# Reading a nanobody interface on lysine 2,3-aminomutase

The surface this nanobody covers is made of helices and neighbouring loops, with acidic side chains set among hydrophobic ones. It belongs to a bacterial L-lysine 2,3-aminomutase, of which the sequence here may be a single domain. Every structure and every claim about binding below comes from computational prediction, not measurement.

Target sequence: MRKREVGTCNRESNSLEHGLAYIEKNRAIDDVILSGGDPLLLDTESIDRILSKLKSFDHVEVIRIHTRVLCTLPSRITDNLVSVLKKYHPLYINTHFNHPLEITDMAASACAMLADAGIPLGCQTVLLKGINDTPEVMTELMKGLIRMRVRPYYLHHPDPVAGTAHLRPSLETGLNIIKSMRGHISGIAIPHYVIDLPGGYGKVPVTPEYIKSLDGNKAVVENYQGHRCQYLF

Starting nanobody: EVQLVESGGGLVQAGESLRLSCAASGSSSSRGTMGWYRQPPGKQREGVAAISKDDGTYYAESVKGRFAISKANAKNTVYLQMNSLRPEDTAVYYCKVFGLRDSYWGQGTQVTVSS

Structure prediction before any mutation:
Amino acid sequence: MRKREVGTCNRESNSLEHGLAYIEKNRAIDDVILSGGDPLLLDTESIDRILSKLKSFDHVEVIRIHTRVLCTLPSRITDNLVSVLKKYHPLYINTHFNHPLEITDMAASACAMLADAGIPLGCQTVLLKGINDTPEVMTELMKGLIRMRVRPYYLHHPDPVAGTAHLRPSLETGLNIIKSMRGHISGIAIPHYVIDLPGGYGKVPVTPEYIKSLDGNKAVVENYQGHRCQYLF
Amino acid sequence: EVQLVESGGGLVQAGESLRLSCAASGSSSSRGTMGWYRQPPGKQREGVAAISKDDGTYYAESVKGRFAISKANAKNTVYLQMNSLRPEDTAVYYCKVFGLRDSYWGQGTQVTVSS
């Protein structure tokens, strides 16, 4: 499966047209991400035209929209917008929430409108030192997301970007958060904790080590309660 | 078990200030992240501010710049300083301790802001 991200910043209309033309010609692309700008800040007619164009490409199998609107401007999710979006299944919306305090009644209503229309919702979260980097706060966030039918899927360790070092926790902090959740809350509420490898080598999951030893066809495995069992494979 | 007691609510005029206090008692888990939520009349409870054990603060967008959360570690108490109050800030304000499985809530204190 080959994906393409298309920016929707309206500063230069030709960048969107170039992205659409590239997708039309490159039939290996079957997964399209609308991002940048935010795509849902375009007017509804423009969104309809873009999605209609993408659906006209018979090789495009899925359309994804990355938006912060569910958190930052939930009132944008109107009946009219939803009626347009639901024409273009399979359509997925990925959003961003970083703190339980961002889950407002308006955000929950906006998520419900999209979910009721059959649009799957996902969330990416960034682990931020001094903000959401405790088991208690992160658990509250993850449980709040699933109550809104928003699947938490990535918890990102922050990238090493200049000026943001004070927001980067240790990897052990993120691992301890995941460990505190496993076996204690629903599995659908537990995100994949990931890092982006430097040099563009992709995302890698970072998980607690549950396998304590491997020897031949035997493993010693420790569960979330610290019980060690032998597993034959 | 954690017990939370809010105080400092009352009736004020728009533009005035008010300071809420929340005293926590109970197990050492009561010293984790604490926060303030509010329930406006006829609406669902909404988050206002939170403070971590490491003094990191977070604010709802509607109160950022007007409200300040703080704590007194020796007294196991969290405060909410509310400045430039508006009629929209009228609500029952609840103190909360974030918990891994369940959070702990106080009984609430009424804040009423008249125009």

Residues are numbered sequentially along each chain, not by an antibody scheme. Every substitution is in the binder, and each trial builds on the best design so far, the working design, and is compared with it.

## Trial 1: Leu100 to Gln

Problem. Leu100, in CDR3, rests against the target's Pro135. Consider changing it to Gln. Does that raise, lower, or preserve predicted binding?

Solution. It raises it, and Gln100 enters the working design. The glutamine lies against the target's Glu136, Thr139 and Ser180, hydrogen bonding to Thr139 and to both the side chain and backbone of Ser180. An amide probably suits these polar groups, which leucine's side chain cannot satisfy. Elsewhere, the binder's Asp54 comes near the target's like-charged Asp133.

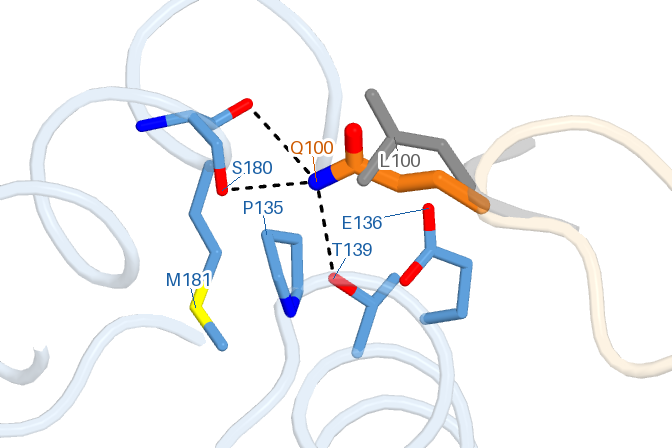
Leu100 to Gln near Pro135, Glu136, Thr139 and Ser180, with the old side chain gray, the new one orange and the target's residues blue. Here and below, any dashes link polar atoms that lie close in one sampled model; only those that persist from model to model count as bonds in the text.

## Trial 2: Gly56 to Pro

Problem. Gly56, in CDR2, only grazes the target's Gly130. Is proline here a predicted upgrade?

Solution. No, a large downgrade, with no reliable pose. So light a contact explains little. Glycine allows backbone angles that proline's ring forbids, so the loop may lose a shape it needs.

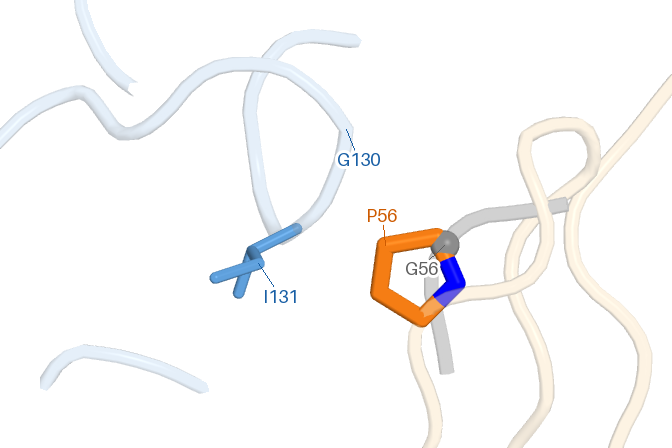
Gly56 to Pro beside the target's Gly130 and Ile131.

## Trial 3: Thr33 to Asn

Problem. Thr33, in CDR1, leans on the target's Val137. With Asn there, is the nanobody predicted to bind worse than the working design?

Solution. Yes, far worse, and it cannot be placed on the target with confidence. Threonine offers a methyl-bearing branch to the hydrophobic valine. Asparagine replaces it with a polar amide, probably a poorer match.

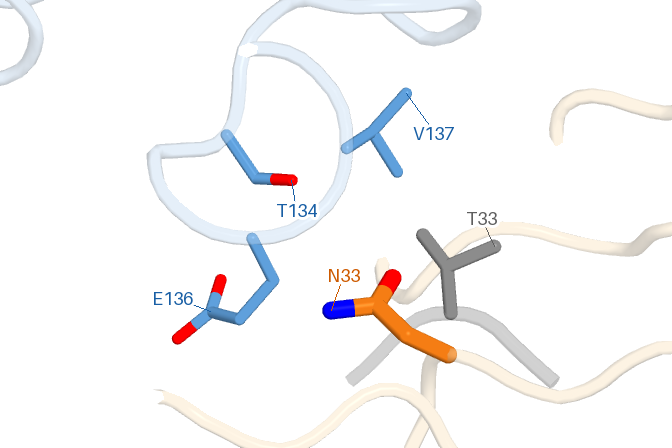
Thr33 to Asn, laid onto the earlier design's pose, near the target's Thr134, Glu136 and Val137.

## Trial 4: Tyr58 to Leu and Gln100 to Arg

Problem. Tyr58, in CDR2, lies against the target's His99, Leu101, Glu102 and Ile131, and hydrogen bonds to Glu102. Gln100 bonds to the target's Thr139 and Ser180. What does putting Leu at 58 and Arg at 100 do to the modelled strength of the complex?

Solution. It weakens it greatly, leaving no dependable pose. Leucine lacks the broad ring, and arginine may be too long to reproduce glutamine's bonds. This trial cannot divide the blame between them.

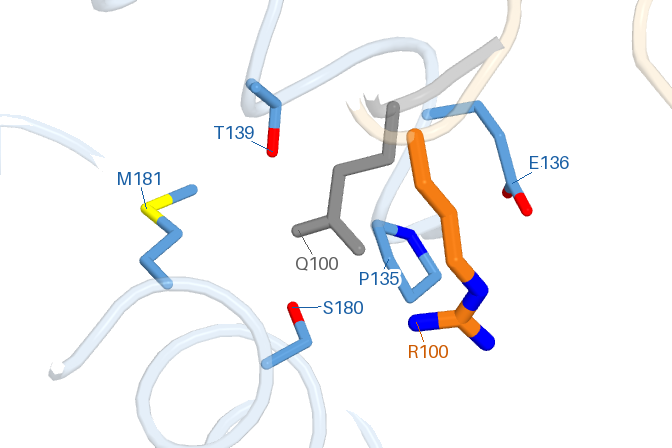
Gln100 to Arg among the target's Pro135, Glu136, Thr139, Ser180 and Met181.

## Trial 5: Thr33 to Asp and Gly56 to Asp

Problem. Thr33 meets the target's Val137, and Gly56 brushes its Gly130. I'm curious whether aspartate at both positions leaves the target bound more firmly in the prediction. Does it?

Solution. No, much less firmly, and no convincing pose emerges. Added negative charge may be unwelcome near the target's Asp133 and Glu136. Both positions have also just proved sensitive to uncharged replacements, so neither charge nor either substitution can be singled out.

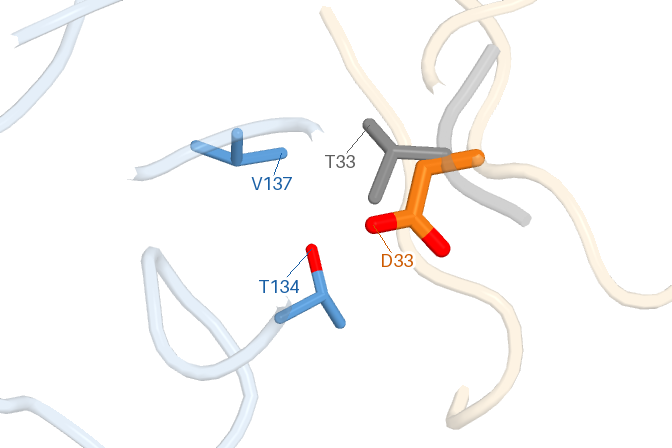
Thr33 to Asp, laid onto the earlier design's pose, near the target's Thr134 and Val137.

## Trial 6: Tyr58 to Gln

Problem. Tyr58 spans the target's His99, Leu101, Glu102 and Ile131. How would you characterise the effect of Gln here on predicted binding?

Solution. Unfavourable: predicted binding suffers. Gln58 still reaches His99 and Leu101 but loses Ile131 and Glu102, hydrogen bond included. The binder's Ala50 now touches the target's Leu101, without making up the loss. A slim, flexible side chain apparently covers this patch less well than a ring.

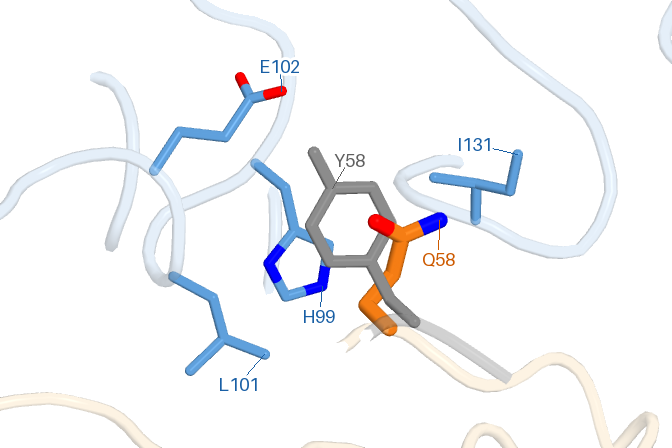
Tyr58 to Gln against the target's His99, Leu101, Glu102 and Ile131.

## Trial 7: Tyr58 to Trp and Gly99 to Asn

Problem. Tyr58 covers the patch around the target's Leu101, while the binder's Gly99, in CDR3, scarcely meets the target's Glu136. Consider Trp at 58 with Asn at 99. Does predicted binding rise, fall, or hold?

Solution. It falls steeply, and the pose becomes uncertain. Both substitutions add bulk, so crowding is plausible, but the pair alone does not tell us where.

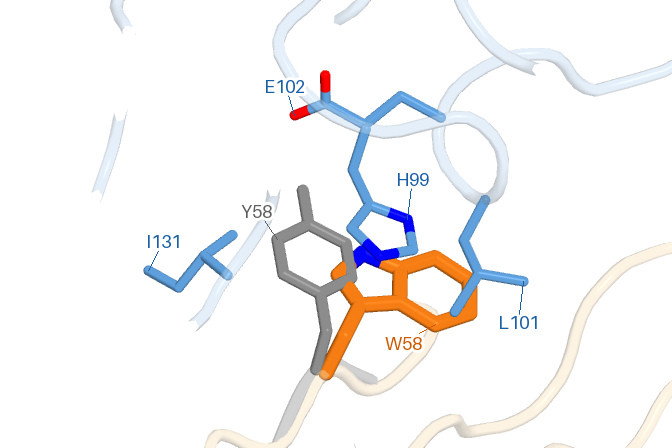
Tyr58 to Trp, laid onto the earlier design's pose, by the target's His99, Leu101, Glu102 and Ile131.

## Trial 8: Tyr58 to Trp

Problem. Now only Tyr58 changes, at its seat on the target's His99, Leu101, Glu102 and Ile131. Is Trp by itself a predicted upgrade?

Solution. No, a severe downgrade, again without a trustworthy pose. Tryptophan is enough to produce a loss like the previous one, so Asn99 remains unjudged. The fused rings are probably too large or wrongly shaped for this space.

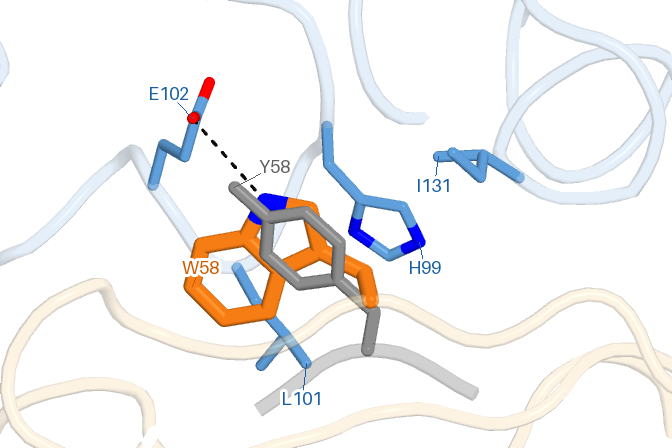
Tyr58 to Trp beside the target's His99, Leu101, Glu102 and Ile131.

## Trial 9: Ser52 to Gln

Problem. Ser52, in CDR2, hydrogen bonds to the backbone of the target's Gly130. With Gln in its place, is the nanobody expected to bind worse?

Solution. No, it is predicted to bind better, and Gln52 joins the working design. It trades the old bond for one to the target's Asp133 and rests on Thr134. The binder's Thr33 now contacts the target's Glu136, with side-chain and backbone hydrogen bonds, while the binder's Phe98 leaves Val137. The gain may come from both glutamine's longer reach and this resettling of the interface.

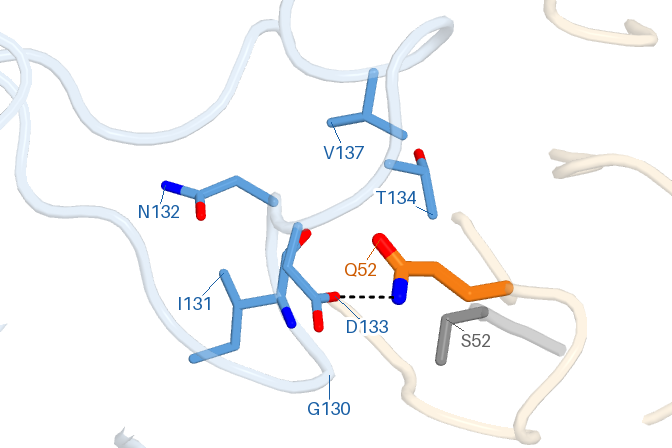
Ser52 to Gln along the target's loop from Gly130 to Thr134, with Val137 nearby.

## Trial 10: Phe98 to Leu

Problem. Phe98, in CDR3, lies on the target's Glu136 and Glu140. What does Leu here do to the computed strength of the complex?

Solution. It weakens it sharply, and no credible pose remains. Glutamates have carbon stems as well as charged tips, and a flat ring may cover those stems in a way that the smaller, branched leucine cannot.

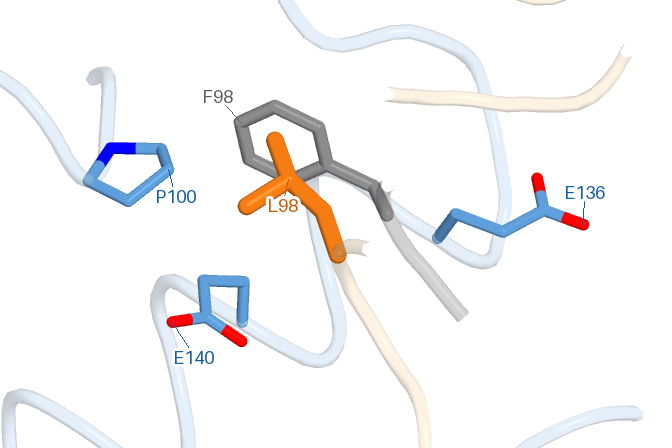
Phe98 to Leu near the target's Pro100, Glu136 and Glu140.

## Trial 11: Tyr58 to Leu

Problem. Tyr58 still sits on the target's His99, Leu101, Glu102 and Ile131. I'd welcome your view: does Leu, with no accompanying substitution, leave the target more firmly held in the model?

Solution. No, far less firmly, with no settled pose. Hydrophobicity alone seems insufficient, although the contacts do not explain why leucine fares worse than glutamine. Leu58 could therefore account for the loss in trial 4, leaving the effect of Arg100 unknown.

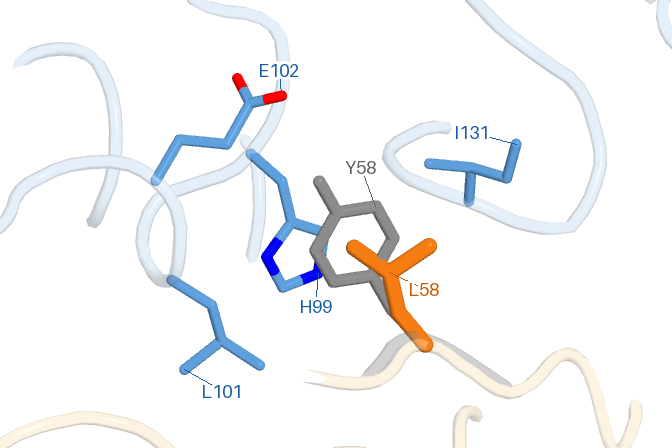
Tyr58 to Leu, laid onto the earlier design's pose, by the target's His99, Leu101, Glu102 and Ile131.

## Trial 12: Tyr58 to Phe

Problem. Tyr58 lays its ring on that same patch and hydrogen bonds to the target's Glu102. Characterise the effect of Phe on predicted binding.

Solution. Favourable: predicted binding improves, and the working design takes Phe58. The hydrogen bond goes, but contacts with the target's His99, Leu101, Glu102 and Ile131 all remain. Set beside Gln, Leu and Trp, this suggests that a single flat ring is what fits. The hydroxyl may cost more to strip of water than its bond repays.

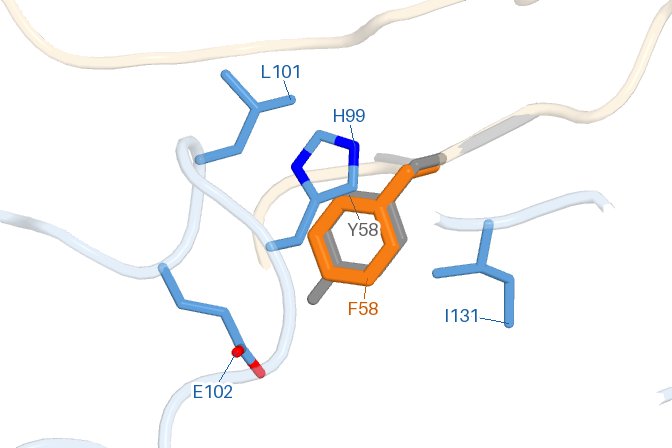
Tyr58 to Phe against the target's His99, Leu101, Glu102 and Ile131.

## Trial 13: Asp55 to Gly and Gly99 to Ser

Problem. Asp55, in CDR2, has no lasting contact with the target, and Gly99 just skims the target's Glu136. Consider Gly at 55 with Ser at 99. Is predicted binding raised, lowered, or preserved?

Solution. It is raised, and both substitutions are carried forward. Gly55 stays clear of the target and Ser99 still only skims Glu136, while the binder's Gln100 gains packing with Pro135 and loses it with Ser180. These contacts do not explain the gain. Less negative charge or altered loop shapes might, but neither substitution can take the credit alone.

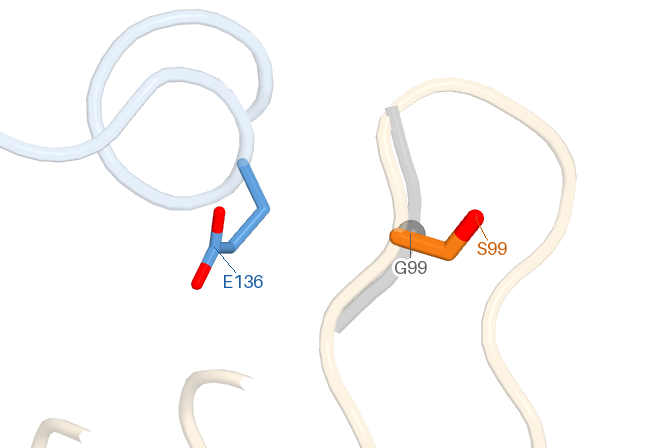
Gly99 to Ser beside the target's Glu136.

## Trial 14: Gly56 to Asn

Problem. Gly56 makes only glancing contact with the target's Gly130. Is Asn here a predicted upgrade?

Solution. No, a downgrade. Yet Asn56 settles against Gly130, the binder's Gln52 and Arg101 gain hydrogen bonds to the target's Ile131 backbone and His184 respectively, and its Asp54 moves away from Asp133. The contacts look helpful and do not account for the result. As with proline, the loop may depend on glycine's backbone freedom.

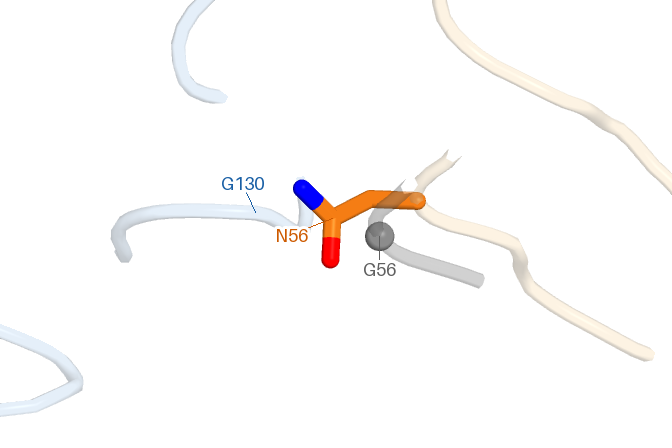
Gly56 to Asn beside the target's Gly130.

## The resulting design

The best design is that of trial 13, carrying Ser52 to Gln, Asp55 to Gly, Tyr58 to Phe, Gly99 to Ser and Leu100 to Gln. It is predicted to bind far better than the starting nanobody, with moderate confidence in the modelled interface.

Final nanobody: EVQLVESGGGLVQAGESLRLSCAASGSSSSRGTMGWYRQPPGKQREGVAAIQKDGGTFYAESVKGRFAISKANAKNTVYLQMNSLRPEDTAVYYCKVFSQRDSYWGQGTQVTVSS

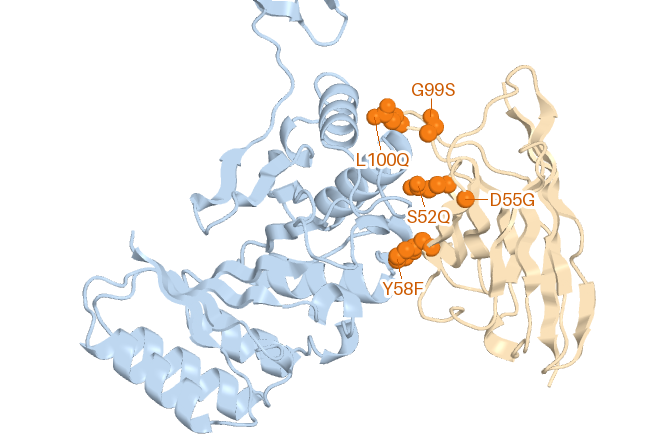
The whole final complex, with the target pale blue, the binder pale orange and the side chains that differ from the start as orange spheres.

## What this target wants from a binder

The predictions favour single aromatic rings at two binder positions: Phe58 on the target's His99, Leu101, Glu102 and Ile131, and Phe98 across its Glu136 and Glu140. They favour neutral amides that reach polar partners, with Gln52 bonding to the target's Asp133 and Gln100 to its Thr139 and Ser180. Small, branched Thr33 suits the target's Val137 and Glu136.

The binder's Lys96 forms a salt bridge with the target's Glu140, and its framework residues Tyr37 and Gln44 rest on Leu101 and Asp105, though no trial tests these. Gly55 and Ser99 are supported only as a pair.

The predictions argue against Trp, Leu or Gln at binder position 58, Leu at 98, Asn at 33, and aspartates at 33 and 56 together. At 56 they favour keeping glycine, even over a side chain that adds contacts.